Q: The target is the ferric uptake regulation protein from Rhodospirillales: MPVAKEYSMGFSPRTETLLSRASALCEGRGARLTELRRQVLGLILDREAPTGAYDLLDQLRSTRHGAAPPTVYRALEFLQEQGLVHKLERLSAFVGCLADEDHDHAAQFFICRTCGRVTELEDAELAHALEDAAKRLGFRLGKATIEAEGQCAACAGTQGGVA

The starting minibinder is: SAELRRAFARMRGLGWESFYTAFKRLRRRRRRRGSSREIRRALEAFFEEYMRRYYREHPDDDDDD

A model of the two together, with the target as the first chain:
């Protein structure tokens, strides 16, 4: 029965568990999840929707005095570098990406242009197709993400075409 | 939209506190009008554009020490 509360009051138990895992992952890589980085990641993880940089800063200013714009931007860069968040370019917004280290394939996000709902898909066939295309080019594939924009089933049902 | 682009142009030269205040007002006004997803994306992209430029101009602000 979690209700979105003021961010200064802490995060949901699930988010707190994820933050502890993120801190351990960073430590294992020789990086540090500082308190600001932890708070930014927590704000992203505690929401069930993608979060923009403005929304993150606005929330931080309501709970922390003196949060300067570059501290949020720098925290987001760090979190992306660590693979803890993913930026959805079509929305200019961030989602959590905690670290299913057994994922061998590209993350796939389907974005509804009508309601903005984002669905993450883990389809091995799509990931393999991307790898196969890269092999044909002699391109060494590193970190990869697939983003697709369209219309979700709920919006398609509401805005059905004239037939 | 031309209206939105004109607002952005006027805001690019503002210092951070003035920019933040103006951006907050713009975002609230567009939300009251029932802004489309494209407009919401444009607002977020513009905010990030300002933030990225701010970061380039203030490189020593990148750590909490």
């Amino acid at each position: 029965m979690p209700v979105a509360k003021e961010y200064s009051m802490g995060f949901s138990p699930r988010t707190e568990t994820l933050l502890s895992r993120a801190s351990a992952l960073c430590e294992g890589r020789g990086a540090r999840l500082t308190e600001l980085r932890r708070q930014v990641l927590g704000l992203i993880l505690d929401r069930e929707a993608p979060t923009g940089a403005y929304d993150l800063l606005d929330q931080l200013r309501s709970t922390r005095h003196g949060a300067a714009p570059p501290t949020v931007y720098r925290a987001l860069e760090f979190l992306q570098e660590q693979g803890l968040v993913h930026k959805l370019e079509r929305l200019s917004a961030f989602v959590g990406c905690l670290a299913d280290e057994d994922h061998d394939h590209a993350a796939q996000f389907f974005i509804c242009r009508t309601c903005g709902r984002v669905t993450e898909l883990e389809d091995a066939e799509l990931a393999h197709a991307l790898e196969d295309a890269a092999k044909r080019l002699g391109f060494r594939l590193g970190k990869a993400t697939i983003e697709a924009e369209g219309q979700c089933a709920a919006c398609a049902g509401t805005q059905g075409g004239v037939a | 939209s031309a209206e939105l682009r004109r607002a952005f142009a006027r805001m690019r030269g503002l210092g951070w506190e003035s920019f933040y205040t103006a951006f907050k007002r713009l975002r609230r006004r567009r939300r009251r009008r029932g802004s489309s997803r494209e407009i919401r994306r444009a607002l977020e992209a513009f905010f990030e554009e300002y933030m990225r430029r701010y970061y380039r101009e203030h490189p020593d602000d990148d750590d909490d020490d």

A: All structures and effects on binding here are computed predictions, not measurements.

Q: In the binder's third helix, Phe47 rests against target Ala53, Tyr54 and Leu57, and the binder's own Tyr54 against target Pro69 and Pro70. Is predicted binding weaker or stronger with Phe47→Leu and Tyr54→Arg?

A: Weaker, so the starting design remains the current lead. Leu47 keeps its partners, but Arg54 loses target Pro69, and binder Lys24 loses its salt bridge to target Asp58. Either missing aromatic ring could be responsible.

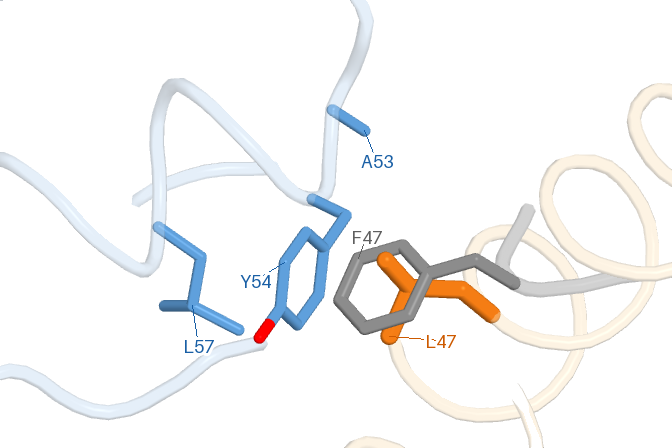
Phe47→Leu, with the old side chain gray, the new one orange, and target Ala53, Tyr54 and Leu57 blue. Dashes in these pictures mark polar contacts in a single prediction; the text counts only contacts that most of the models share.

Q: Binder Lys24 touches target Tyr54 as well as Asp58, while binder Arg37 hydrogen-bonds to the target's loop backbone at Cys112 and Arg113. Could Lys24→Glu with Arg37→Lys cost some grip?

A: Yes, the modelled grip loosens, and both are dropped. Lys37 bonds to target Thr114 instead, and Glu24 loses the salt bridge. An acid near target Asp58 is plausibly repelled, though neither change is isolated.

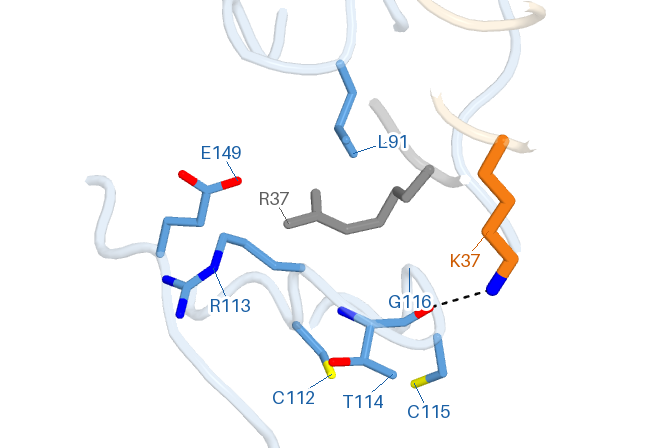
Arg37→Lys beside target Cys112 through Gly116.

Q: In helix 3, binder Glu44 touches target Gly52 near the like-charged Asp55, and binder Glu48 pairs with target Lys87. Say whether Glu44→Ala with Glu48→Asp hurts or helps.

A: It helps predicted binding, and this variant becomes the current lead. Ala44 only grazes target Leu91 and Ser92, while Asp48 keeps the salt bridge. Less repulsion or a better-fitting short acid might explain the gain.

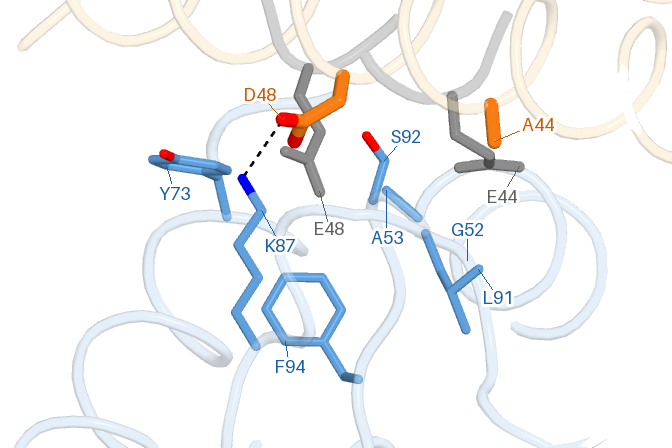
Glu44→Ala and Glu48→Asp with target Gly52, Lys87, Leu91 and Ser92.

Q: Binder Tyr55 now lies against target Pro70 and Tyr73 and hydrogen-bonds to Glu77. Does Tyr55→Ala improve complementarity?

A: No, predicted binding is essentially unchanged, and the current lead stays. Ala55 retains only target Tyr73. New salt bridges from the binder's acidic tail may offset the loss.

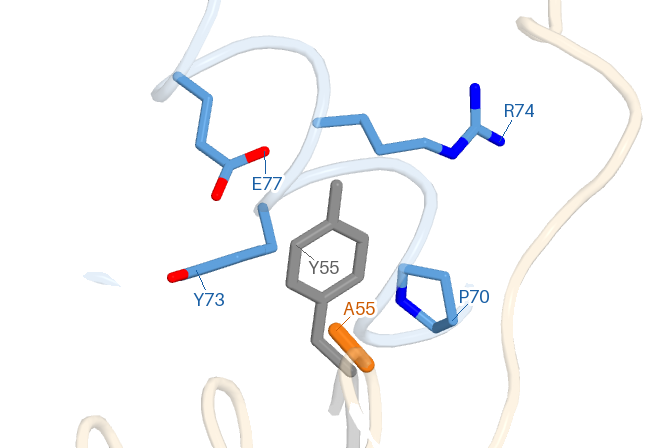
Tyr55→Ala with target Pro70, Tyr73 and Glu77.

Q: In helix 2, binder Tyr20 contacts target Tyr54, Leu57 and Arg61 and hydrogen-bonds to Asp58. After Tyr20→Phe, how well is it expected to bind?

A: Probably about as well as before, so tyrosine stays. Phe20 sits against target Tyr54, Asp58 and Arg61, suggesting the hydroxyl is dispensable.

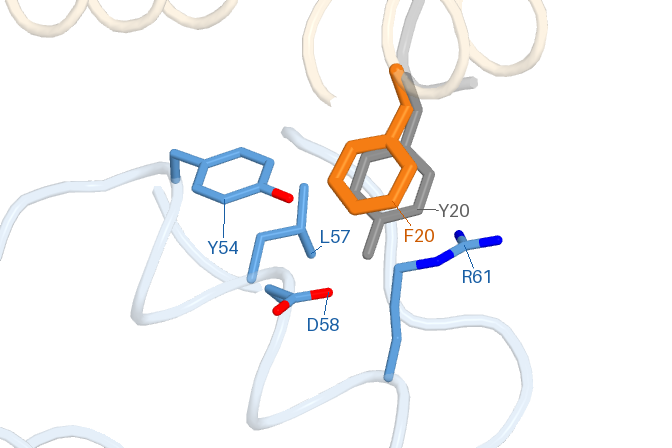
Tyr20→Phe with target Tyr54, Leu57, Asp58 and Arg61.

Q: One helical turn along, binder Phe23 leans on target Tyr54. How does Phe23→Ile affect the thermodynamic favourability of binding?

A: It goes down sharply in the prediction, so phenylalanine stays. Ile23 still meets target Tyr54, but the binder shifts and its Lys24 loses target Asp58. A branched side chain probably cannot reproduce the flat ring's fit.

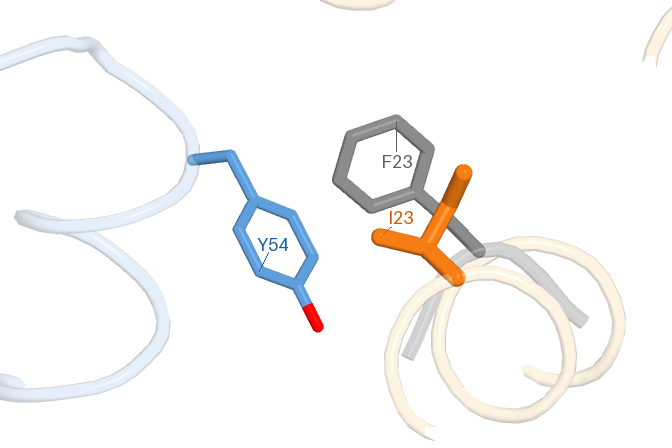
Phe23→Ile beside target Tyr54.

Q: Back to binder Tyr55, by target Pro70, Tyr73 and Glu77: weaker or stronger with Tyr55→Arg?

A: Weaker, as modelled, and it is dropped. Arg55 forms a salt bridge with target Glu77, but the ring's packing disappears and the binder moves. Since alanine is tolerated, the cost probably lies in accommodating arginine.

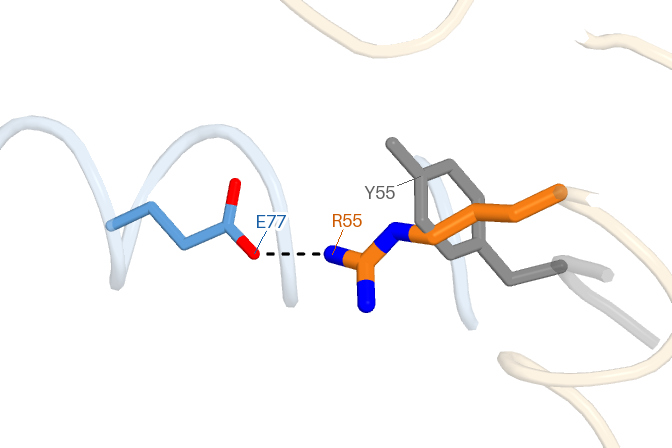
Tyr55→Arg near target Glu77, with the old binder overlaid on the new pose.

Q: In helix 3, binder Met51 reaches target Ala53, Pro69, Val72 and Tyr73. Could Met51→Val loosen the grip?

A: No, the predicted grip stays much as before, and the current lead stands. Val51 keeps only target Pro69 and Tyr73, so methionine's reach seems to bring little net benefit.

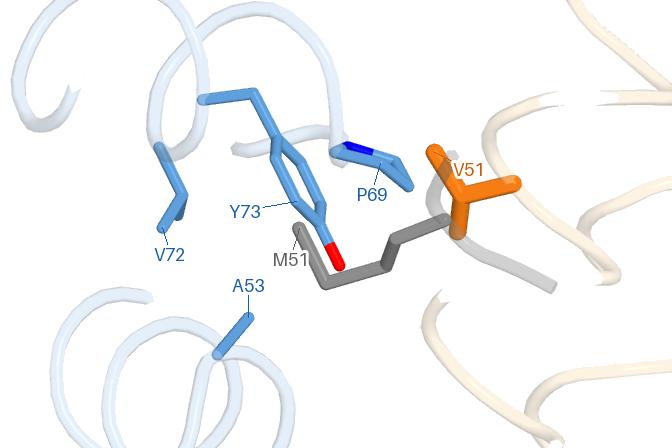
Met51→Val with target Ala53, Pro69, Val72 and Tyr73.

Q: Binder Phe47 contacts target Ala53, Tyr54 and Leu57, and binder Arg52 lies on target Tyr73 near the like-charged Lys87. Does Phe47→Trp with Arg52→Val hurt or help?

A: It hurts predicted binding greatly, and neither is kept. Trp47 has the same partners, Val52 hardly reaches target Tyr73, and binder Met51 loses target Val72. An oversized ring, lost packing or valine's poor helix propensity could each contribute.

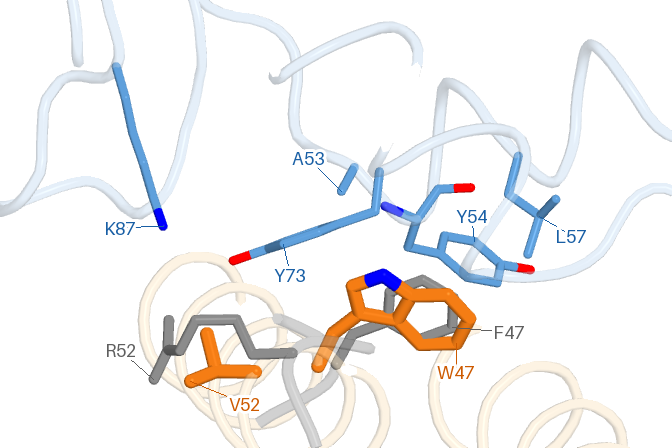
Phe47→Trp and Arg52→Val with target Ala53, Tyr54, Leu57, Tyr73 and Lys87.

Q: Binder Met51 still spans target Ala53, Pro69, Val72 and Tyr73. Does Met51→Ala improve complementarity?

A: Yes, computed binding improves, making this the current lead. Ala51 touches target Pro69 and Tyr73, just as valine does, so contacts alone don't explain it. Alanine may ease crowding while supporting the helix better than valine.

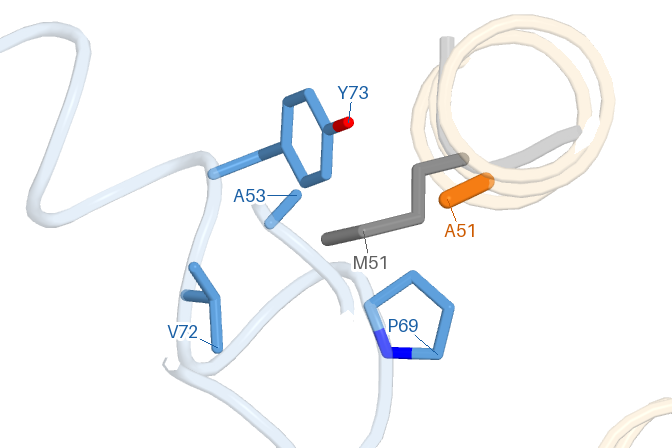
Met51→Ala with target Ala53, Pro69, Val72 and Tyr73.

Q: Asp62, in the binder's tail, just brushes target Arg74. After Asp62→Asn, what binding is expected?

A: Probably about the same, so it is not adopted. Asn62 is equally peripheral, suggesting this charge matters little.

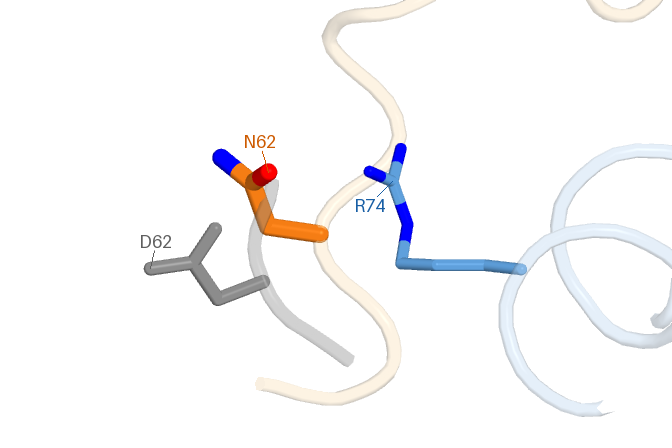
Asp62→Asn near target Arg74.

Q: Binder Ala44 grazes target Leu91 and Ser92, and binder Tyr54 covers target Pro69 and Pro70. How do Ala44→Glu and Tyr54→Trp affect the favourability of binding?

A: It is predicted to be largely unaffected, and neither is kept. Trp54 covers both prolines, while Glu44 again approaches target Asp55. Either that repulsion is minor or tryptophan compensates.

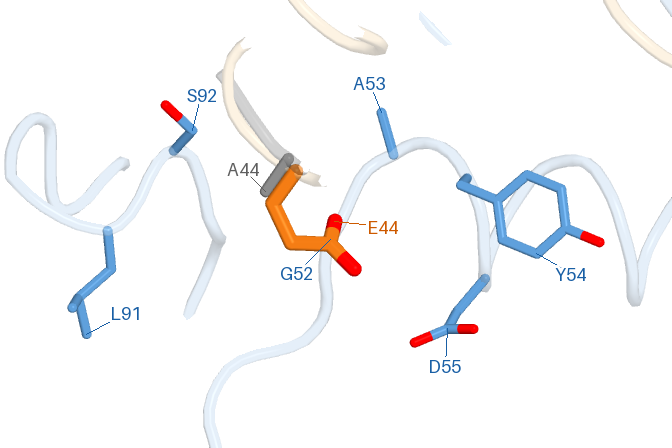
Ala44→Glu with target Asp55, Leu91 and Ser92.

Q: The backbone of Asp60, in the binder's tail, hydrogen-bonds to target Arg74. Weaker or stronger with Asp60→Leu?

A: Neither, by prediction, so the current lead holds. Leu60 keeps that bond and adds packing against target Pro70 and Arg74. Contacts from a presumably flexible tail may be worth little.

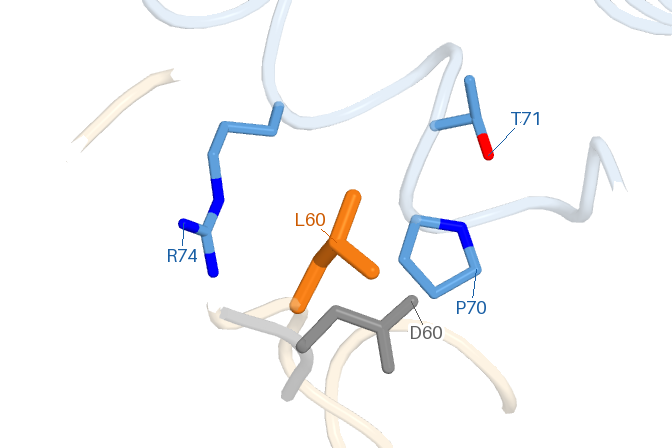
Asp60→Leu with target Pro70, Thr71 and Arg74.

Q: Binder Tyr20 still bonds to target Asp58 and touches Tyr54, Leu57 and Arg61. With binder Ala51 in place, could Tyr20→Phe cost some grip?

A: No, the modelled grip stays about the same, and tyrosine remains. Phe20 gives up the hydrogen bond and target Leu57, which binder Phe47 picks up. Again the ring seems sufficient.

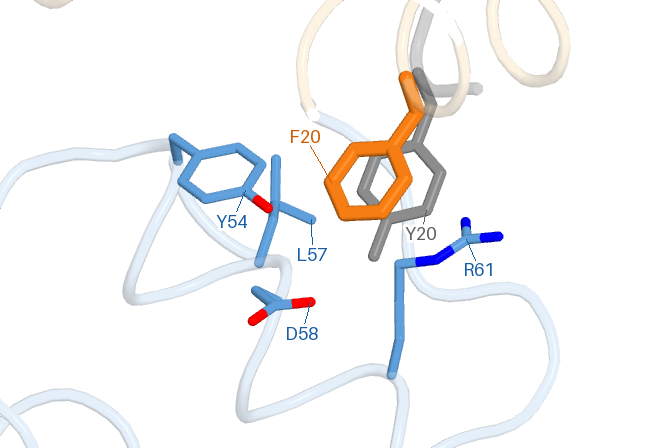
Tyr20→Phe among target Tyr54, Leu57, Asp58 and Arg61.

Q: Binder Arg28, in helix 2, has no lasting target contact, while binder Asp60 has its backbone bond to target Arg74. Say whether Arg28→Glu with Asp60→Leu hurts or helps.

A: Neither, in the prediction, and both are set aside. Neither new residue holds on to the target, which suggests the tail's bond is expendable.

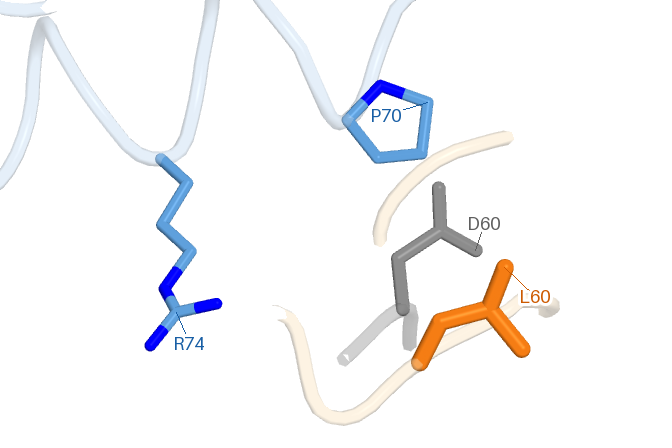
Asp60→Leu with target Pro70 and Arg74.

Q: Binder Arg37 now bonds to target Thr114's backbone and touches Cys115, while binder Arg52 rests on target Tyr73 near Lys87. Do Arg37→Pro and Arg52→Gln improve complementarity?

A: No, computed binding is about level, so the current lead stays. Pro37 keeps only target Cys115, and Gln52 keeps target Tyr73 without a charge to repel Lys87. These effects may be small or may cancel.

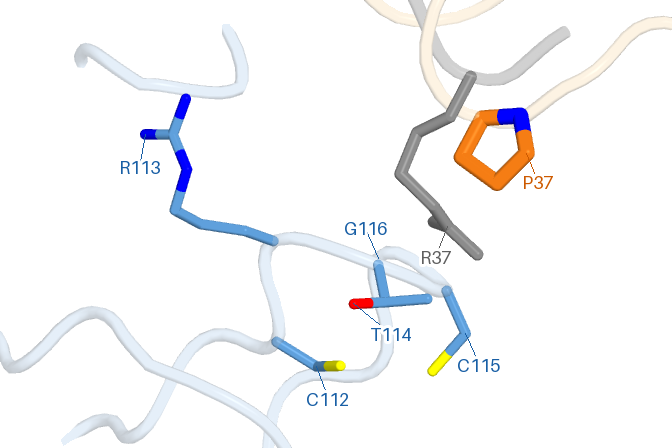
Arg37→Pro beside target Cys112 through Gly116.

Q: Binder Arg41 touches target Leu91 and pairs with Glu149, near the like-charged Arg90. Binder Tyr20 still bonds to target Asp58. After Tyr20→Phe and Arg41→Trp, how well is this variant predicted to bind?

A: Probably about as well as before, and it is not adopted. Phe20 packs as in the earlier variants, and Trp41 keeps target Leu91. Shedding an attraction and a repulsion together may balance out.

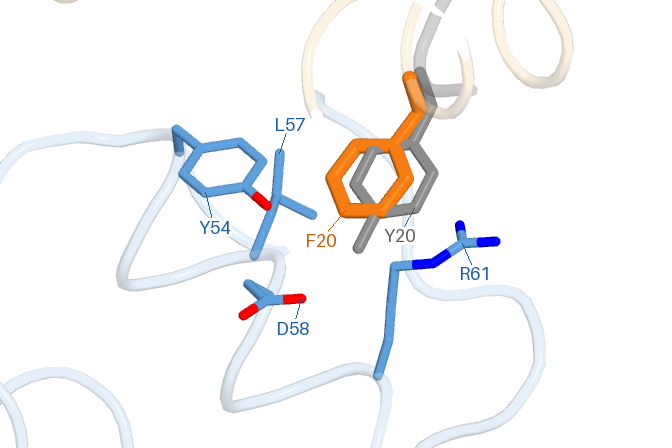
Tyr20→Phe beside target Tyr54, Leu57, Asp58 and Arg61.

Q: Which design is best overall?

A: The one carrying Glu44→Ala, Glu48→Asp and Met51→Ala, which has a confidently modelled interface and is predicted to bind far better than the start: SAELRRAFARMRGLGWESFYTAFKRLRRRRRRRGSSREIRRALAAFFDEYARRYYREHPDDDDDD

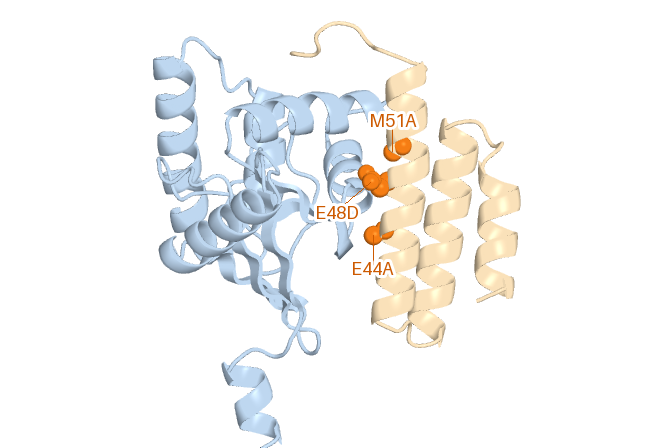
The final complex, with the target pale blue, the binder pale orange and the changed side chains as orange spheres.

Q: What does this target want from a binder?

A: The predictions favour aromatic rings around target Tyr54 and Leu57, supplied by binder Phe23, Phe47 and either tyrosine or phenylalanine at 20. The evidence is clearest for Phe23. Around them, binder Glu17, Lys24 and Arg27 meet opposite charges on target Arg61, Asp58 and Asp55.

Along the binder's third helix, they favour alanine at 51, Ala44 together with Asp48, and probably a ring at 54 over the target's prolines. Extra tail contacts bring no clear gain.

They argue against isoleucine at binder position 23 and arginine at 55. Less certainly, because the changes come in pairs, they disfavour Leu47 with Arg54, Glu24 with Lys37, and especially Trp47 with Val52.